Mutating a minibinder against a cyclophilin-like protein from Variovorax

The target was a cyclophilin-like domain-containing protein from an unclassified Variovorax, or possibly one domain of it: MKIHLKLNGKVFAATLARNRTARELAAMLPLTITLHDLFRREKFGPLPRPISGKGTRTRAYEVGDLVCWGPGPDLSIFYRHDGQTISGGIHVIGKLDGGAEAFAAPGPLNLTLEWPTSDIARTAVATRSPRPVPSALPSSRESMPPV

The starting design was a 70-residue minibinder: MSREELERELAGMSDEELYDRIHEAGHEVKDPGEYVYFAAALVEIEEIPNEESRERAKERLILRIVDAIQ

Predicted structure:
Amino acid sequence: MKIHLKLNGKVFAATLARNRTARELAAMLPLTITLHDLFRREKFGPLPRPISGKGTRTRAYEVGDLVCWGPGPDLSIFYRHDGQTISGGIHVIGKLDGGAEAFAAPGPLNLTLEWPTSDIARTAVATRSPRPVPSALPSSRESMPPV
Amino acid sequence: MSREELERELAGMSDEELYDRIHEAGHEVKDPGEYVYFAAALVEIEEIPNEESRERAKERLILRIVDAIQ
């Protein structure tokens, strides 16, 4: 199941994990969060509601992972691996399909997480006919007016 | 000192005290690079304007310091 992350007019797809924590996050969508850099490896920001904390907790992460920090209700997105494990542990929510490097941008990031409209478009995949009829152009002016 | 006692000690420090504690720990080891990194991280955390986010980031840093000392 996919979600969209919107950042400065750009859209990134992420694939949600099949777990309780990912479902709890999905129930909060749409979300807009301000993310701050942390440890020059991740951008993090507060969730509006706590997660249950009942999901599997781990300390390992990969670049592109979306996680919730175990001790607190924070979303994190990793854009660089610093060779460390995550103190306090994490619940993995999902993974960016690509473009994690965009999250290295300096300063706070305003992120929107939302359900994609492309899920609707994806169900229409069987109608990939290249073009129906050539669209009728408005009758082109026969003159060449510009001087 | 137990892990929990160290964590509470660090959590009870002012930012200035925590900064000094980080430098003190770094001077006690052969390779202080991680502690130099922690000090830089604390400076960056202090610049976060949202108080809730700033305090959460400090909690994240404290747990890293505890892991490094223990």
């Amino acid at each position: 199941m996919k979600i969209h992350l919107k950042l400065n007019g750009k859209v990134f797809a992420a694939t949600l994990a099949r777990n309780r924590t990912a479902r709890e996050l999905a129930a909060m969508l749409p979300l807009t969060i301000t993310l701050h850099d942390l440890f020059r490896r991740e951008k993090f920001g507060p969730l509006p509601r706590p997660i249950s904390g009942k999901g599997t907790r781990t300390r390992a992460y990969e670049v592109g992972d979306l996680v919730c920090w175990g001790p607190g209700p924070d979303l994190s997105i990793f854009y660089r691996h610093d060779g460390q494990t995550i103190s306090g542990g994490i619940h993995v929510i999902g993974k960016l399909d690509g473009g994690a490097e965009a999250f290295a941008a300096p300063g706070p990031l305003n992120l929107t997480l939302e359900w994609p409209t492309s899920d609707i478009a994806r169900t229409a995949v069987a109608t990939r006919s290249p073009r129906p009829v050539p669209s009728a152009l408005p009758s082109s002016r026969e003159s060449m007016p510009p001087v | 000192m137990s892990r929990e006692e160290l964590e509470r000690e660090l959590a009870g420090m002012s930012d200035e005290e925590l900064y000094d504690r980080i430098h003190e720990a770094g001077h006690e080891v052969k390779d202080p690079g991680e502690y130099v990194y922690f000090a830089a991280a604390l400076v960056e955390i202090e610049e976060i304007p949202n108080e809730e986010s700033r305090e959460r980031a400090k909690e994240r840093l404290i747990l890293r310091i505890v892991d490094a000392i223990q």

The site combined strand residues of the target, including His36, Leu38, Phe44 and Trp69, with loops bearing Phe39, Arg40, Asp82 and Ser87. The binder met this mixture of greasy and charged groups with its third and fourth helices and the loop between them. All structures and binding outcomes here were computed predictions, not laboratory measurements. Each candidate was made from, and compared with, the parent sequence, meaning the best binder so far.

Candidate 1. Swapping serine 53 to leucine, in helix 4, left an about equally good binder in the prediction. Ser53 had only grazed the target's His36, Phe44 and Pro46, whereas leucine lay against Phe44, Gly45 and Pro46, a natural surface for a nonpolar side chain. Meanwhile, the binder's Leu63 lost contact with the target's Trp69, which may have offset the gain. The mutation was not kept.

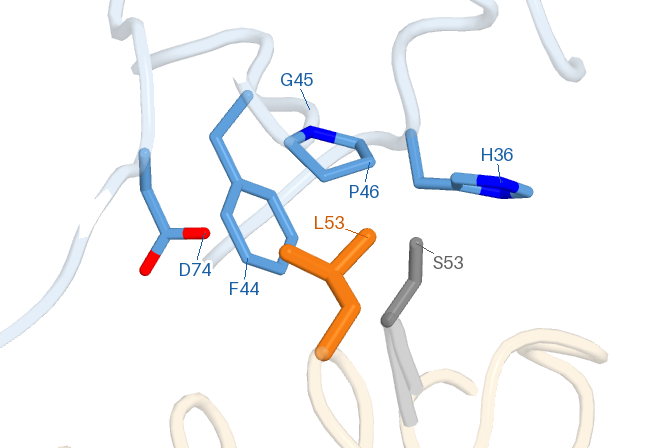
Serine 53 to leucine, with the old side chain in gray, the new one in orange, and target residues including Phe44, Gly45 and Pro46 in blue. Dashes in these pictures mark polar contacts in a single prediction; the discussion ignores those that don't recur across predictions.

Candidate 2. With isoleucine 48 changed to leucine, in the connecting loop, predicted binding dropped sharply. Ile48 had rested on the target's His36, and the mutant could not be placed reliably on the target. Leucine is just as large and greasy but branches farther from the backbone, so shape probably mattered here.

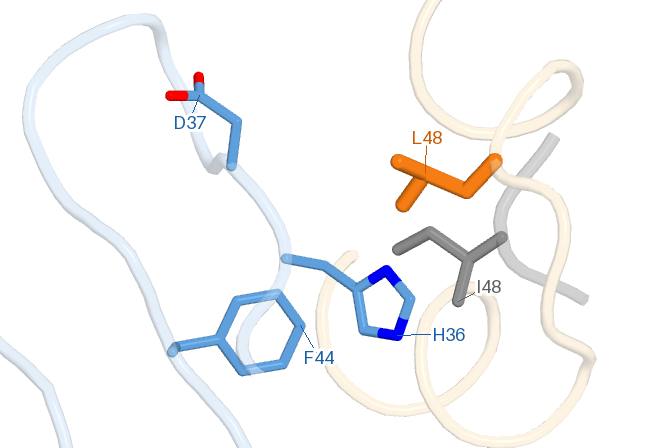
Isoleucine 48 to leucine, with the target's His36, Asp37 and Phe44.

Candidate 3. Changing serine 53 to asparagine greatly destabilized the modelled complex, and no dependable binding arrangement emerged. Since both small serine and nonpolar leucine had been tolerated, the trouble may have been a larger polar group, costly to strip of water, beside the target's Phe44 and Pro46.

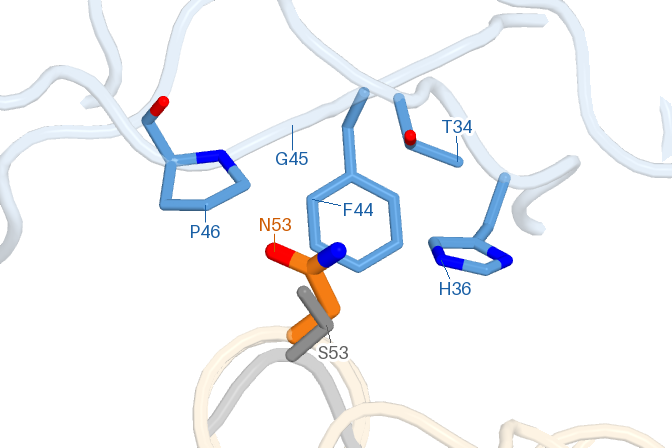
Serine 53 to asparagine, laid onto the earlier design's pose, near the target's His36, Phe44 and Pro46.

Candidate 4. After mutating glutamate 44 to arginine in helix 3 and leucine 63 to isoleucine in helix 4, predicted affinity decreased steeply. Glu44 had formed a salt bridge, a pairing of opposite charges, with the target's Arg40, despite lying near its negative Asp37. Leu63 had touched the target's Trp69 and Ser87. Arginine might repel Arg40, and isoleucine suits helices less well than leucine, but the complex was too uncertain to read and neither mutation was isolated.

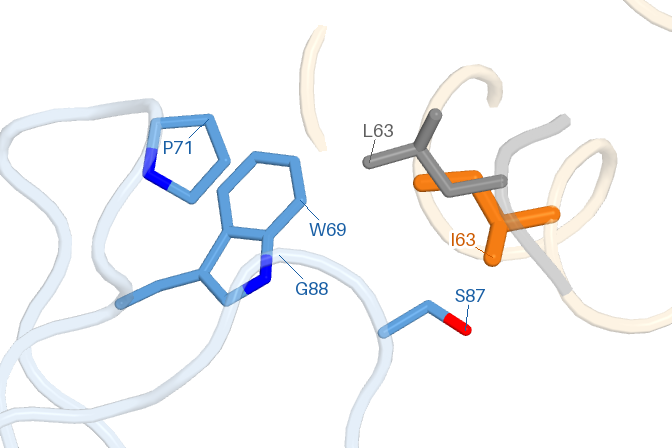
Leucine 63 to isoleucine, with the target's Trp69, Pro71, Ser87 and Gly88.

Candidate 5. The pair of isoleucine 48 to phenylalanine and, in helix 4, leucine 61 to alanine fell far short of the parent sequence in the prediction. No trustworthy placement was found. A bulky ring may have fitted poorly against the target's His36, while alanine was probably too short to replace leucine on the target's Phe39. Either could have been responsible.

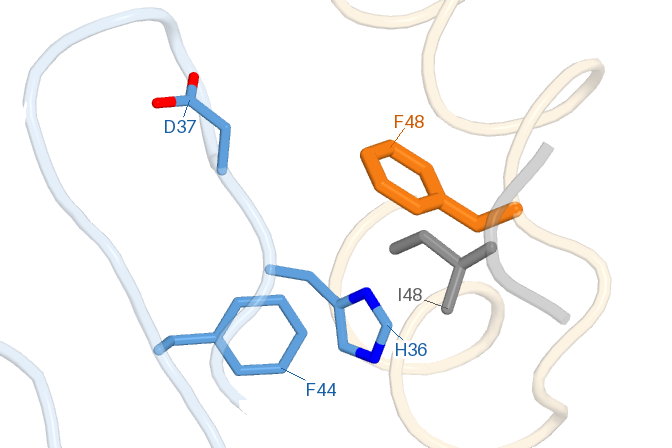
Isoleucine 48 to phenylalanine, laid onto the earlier design's pose, with the target's His36, Asp37 and Phe44.

Candidate 6. Carrying alanine 57 to leucine, in helix 4, the binder was predicted to bind much less readily. Both side chains touched the target's Phe44, but with leucine the binder shifted. Its Glu34 and Tyr37 gained hydrogen bonds to the target's Ser87 and Asp82 backbone, respectively, while its Ile45 and Ile48 left the target's Leu38 and His36. Alanine apparently filled a tight space, and the extra bulk may have levered the neighboring contacts apart.

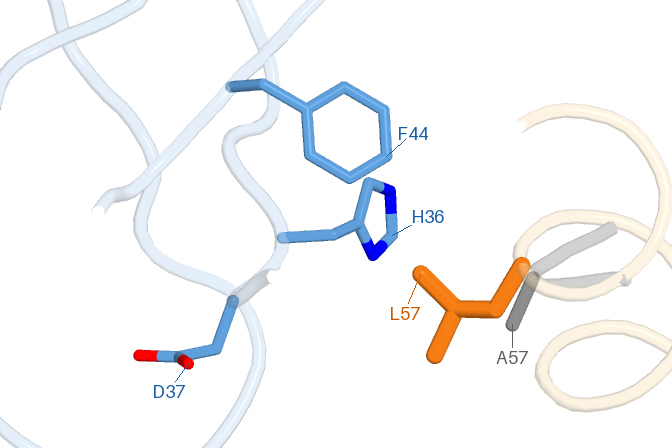
Alanine 57 to leucine, with the old binder laid onto the new pose, beside the target's His36, Asp37 and Phe44.

Candidate 7. Swapping arginine 64 to phenylalanine, in helix 4, gave a far weaker predicted binder. Arg64 had lain against the target's Phe39 and paired with its Asp82, though close to its positive Arg41. Phenylalanine touched Phe39 and Gln84 but could not form the salt bridge. The binder's Glu44 also lost the target's Arg40, and its Arg60 lost Phe39. Nonpolar contact seemed a poor substitute for the charge pair.

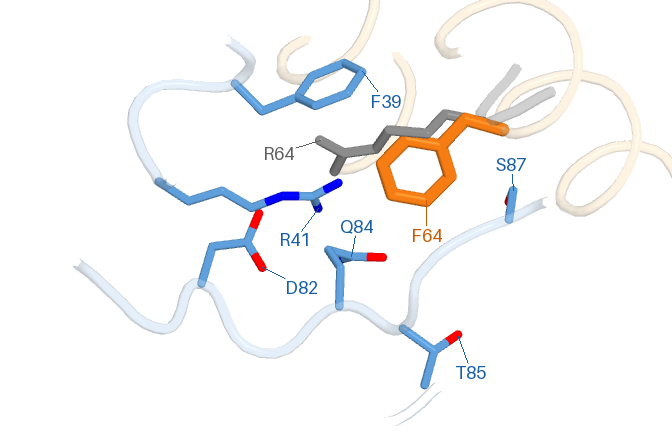
Arginine 64 to phenylalanine, with the target's Phe39, Arg41, Asp82 and Gln84.

Candidate 8. With arginine 64 changed to serine, predicted binding dropped, though less than with phenylalanine. Serine merely brushed the target's Phe39 and Ser87, and the binder's Arg60 and Leu63 lost their respective contacts with those residues. Both replacements relieved the like-charge contact with the target's Arg41 and still lost ground, suggesting that arginine's reach and salt bridge outweighed that repulsion.

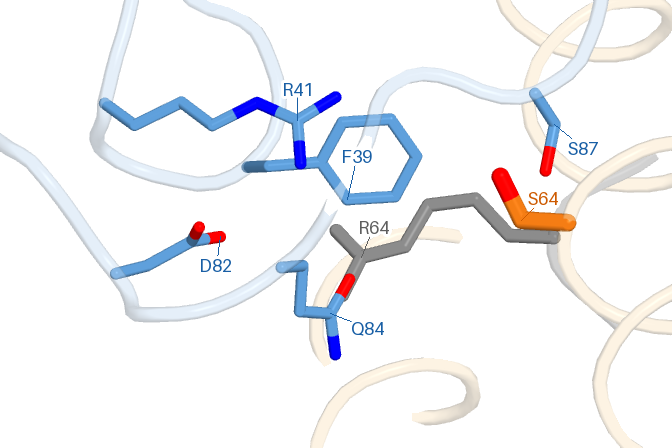
Arginine 64 to serine, with the target's Phe39, Arg41, Asp82 and Ser87.

Candidate 9. Changing leucine 61 to tryptophan strongly destabilized the modelled complex. Tryptophan still touched the target's Phe39, but the binder's Arg60 no longer did. The large ring may have crowded its neighbor, although that one lost contact hardly explained the size of the decline.

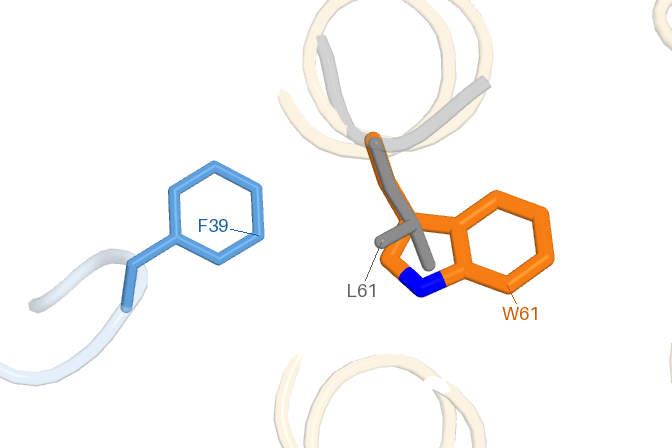
Leucine 61 to tryptophan, beside the target's Phe39.

Candidate 10. Following leucine 61 to aspartate, predicted affinity decreased greatly, and the binder had no convincing position on the target. A short, charged side chain is a poor partner for a ring like the target's Phe39. Together with the tryptophan result, this suggested that the position needed both nonpolar character and moderate size.

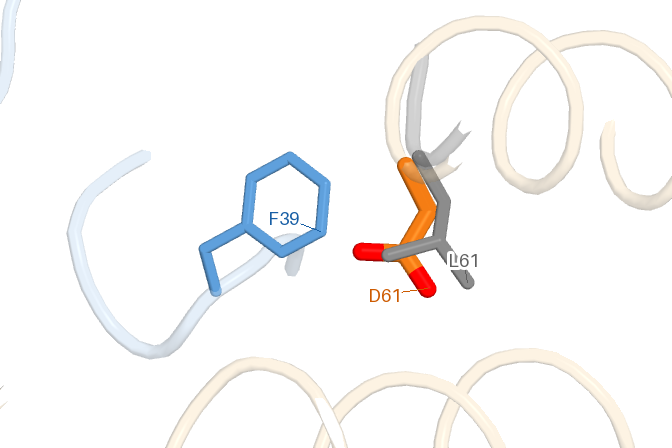
Leucine 61 to aspartate, beside the target's Phe39.

Candidate 11. The combination of alanine 41 to valine, in helix 3, and serine 53 to leucine outperformed the parent sequence in the prediction. Valine kept alanine's contact with the target's Phe39 while offering more nonpolar surface, and Leu53 again covered the target's Phe44, Gly45 and Pro46. The binder's Arg64 gained contact with the target's Gln84, whereas its Leu63 lost Trp69 and its Asp67 lost a salt bridge to the target's Arg59. Because Leu53 alone had been neutral, valine appeared to make the difference, though it may have needed the leucine. Both mutations entered the parent sequence.

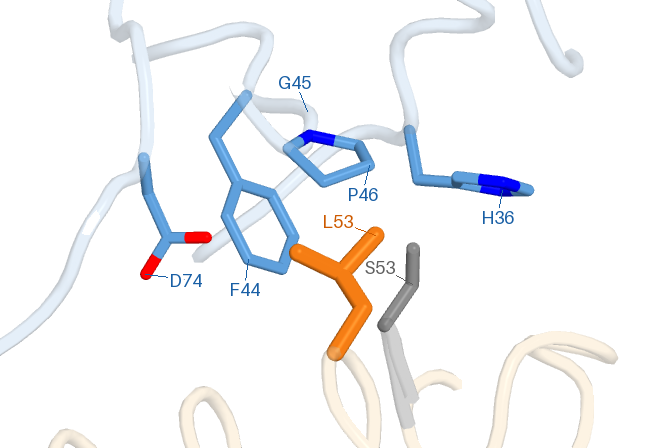
Serine 53 to leucine, with the target's His36, Phe44, Gly45 and Pro46.

Candidate 12. Carrying glutamate 59 to arginine and arginine 64 to proline, both in helix 4, the binder was expected to bind far less readily. Its placement became uncertain. Glu59 had rested on the target's Trp69, and Arg64 had engaged Phe39, Gln84 and Asp82. Proline removes the charge and tends to break helices, making it a plausible cause, but the charge reversal at position 59 could also have contributed.

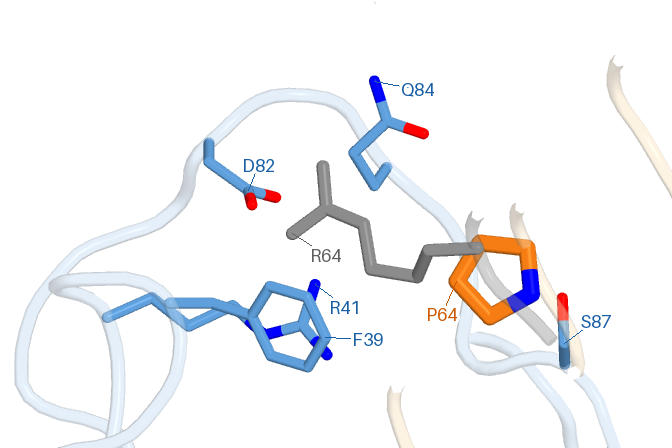
Arginine 64 to proline, with the target's Phe39, Arg41, Asp82 and Gln84.

Candidate 13. Swapping glutamate 44 to leucine and leucine 53 to asparagine left a much weaker predicted binder, with no credible docked structure. Leucine could not pair with the target's Arg40, and asparagine put a polar group where Leu53 had covered the target's Phe44 and Pro46. Asn53 had already been damaging alone, so this revealed little about Leu44.

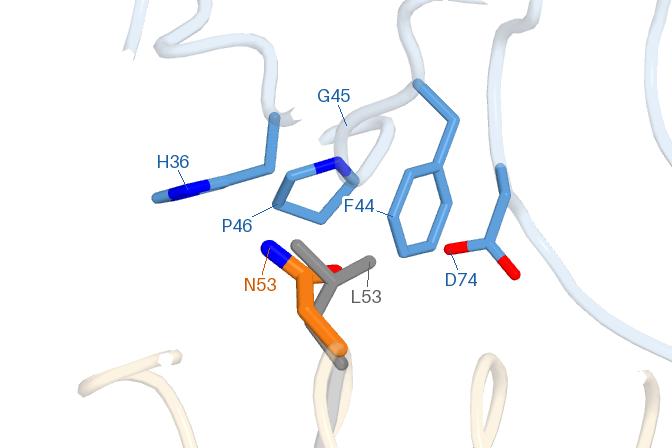
Leucine 53 to asparagine, laid onto the earlier design's pose, near the target's Phe44, Gly45 and Pro46.

Candidate 14. Given glutamate 44 to glutamine and leucine 63 to glutamine, predicted binding dropped. Gln44, similar in shape to glutamate but uncharged, lost the bridge to the target's Arg40 and found no lasting partner. Gln63 only skimmed the target's Trp69, Ser87 and Gly88, where leucine had sat against Ser87. The binder's Glu59 also left Trp69. Both sites loosened, and their shares of the loss could not be separated.

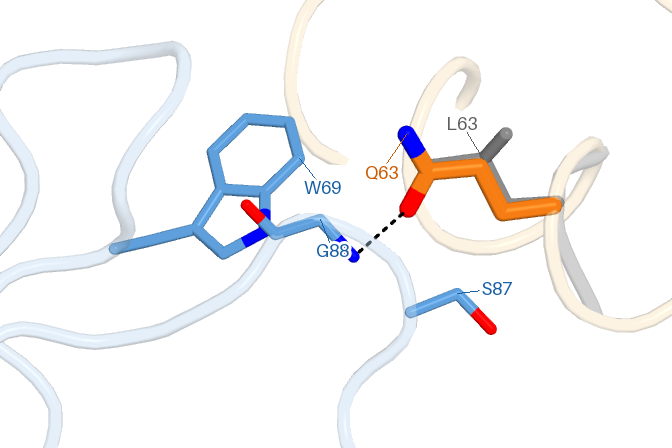
Leucine 63 to glutamine, with the target's Trp69, Ser87 and Gly88.

Candidate 15. Changing tyrosine 37 to phenylalanine, in helix 3, stabilized the modelled complex. Tyrosine had touched the target's Phe39 and hydrogen-bonded to its backbone. Phenylalanine, lacking the hydroxyl, gave up that bond but lay against both Phe39 and Arg40. The bond may have barely repaid the cost of taking the hydroxyl out of water, and the ring may have settled better without it. This became the parent sequence.

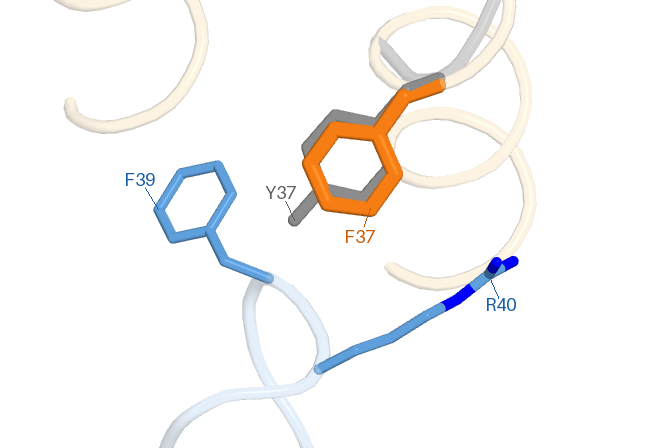
Tyrosine 37 to phenylalanine, with the target's Phe39 and Arg40.

Candidate 16. After glutamate 59 to glycine and arginine 60 to tryptophan, both in helix 4, predicted affinity decreased sharply and no reliable complex emerged. Arg60 had touched the target's Leu38, Phe39 and Trp69 and formed a salt bridge with its Glu42, which a rigid, uncharged ring could not reproduce. Glycine removed the side chain that had touched Trp69 and may have loosened the helix. Neither mutation was tested alone.

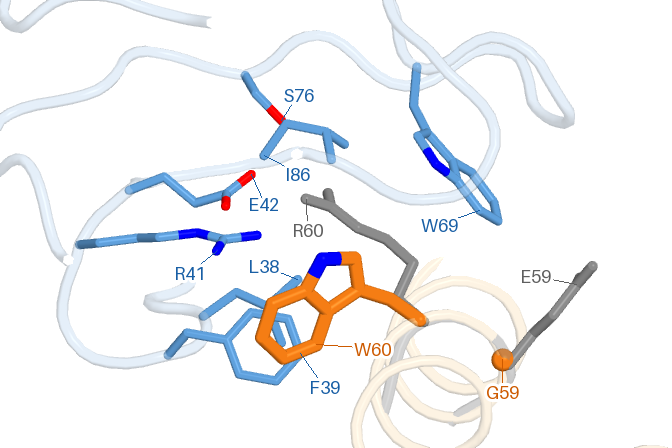
Arginine 60 to tryptophan and glutamate 59 to glycine, laid onto the earlier design's pose, with target residues including Leu38, Phe39, Glu42 and Trp69.

The best design was candidate 15, carrying tyrosine 37 to phenylalanine, alanine 41 to valine and serine 53 to leucine. It was predicted to bind far better than the starting design, with a confidently modelled interface. Its sequence was: MSREELERELAGMSDEELYDRIHEAGHEVKDPGEYVFFAAVLVEIEEIPNEELRERAKERLILRIVDAIQ

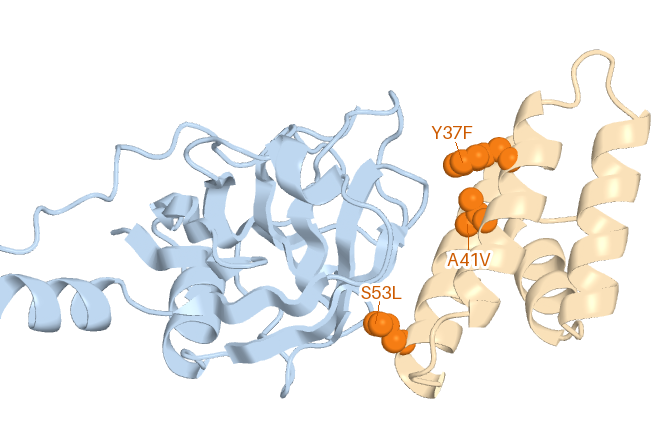
The whole final complex, with the target in pale blue, the binder in pale orange and side chains that differ from the start as orange spheres.

The predictions favored a closely fitted nonpolar cluster around the target's Phe39, made of the binder's Phe37, Val41 and Leu61 and the long stems of Arg60 and Arg64. Beside it, the binder's Ile45 covered the target's Leu38, while Ile48, a small Ala57 and Leu53 lined the surface formed by His36, Phe44 and Pro46.

Around these contacts, the favored design kept complementary charges: the binder's Glu44, Arg56, Arg60 and Arg64 paired with the target's Arg40, Asp74, Glu42 and Asp82, respectively. Direct evidence was strongest for Arg64, since Glu44 and Arg60 were changed only alongside other residues and Arg56 was never changed.

The predictions argued against extra bulk at binder positions 57 and 61, a negative charge at 61, asparagine at 53, reshaping Ile48 and giving up Arg64. Modest nonpolar refinements around the target's Phe39, with the nearby salt bridges left intact, fared best.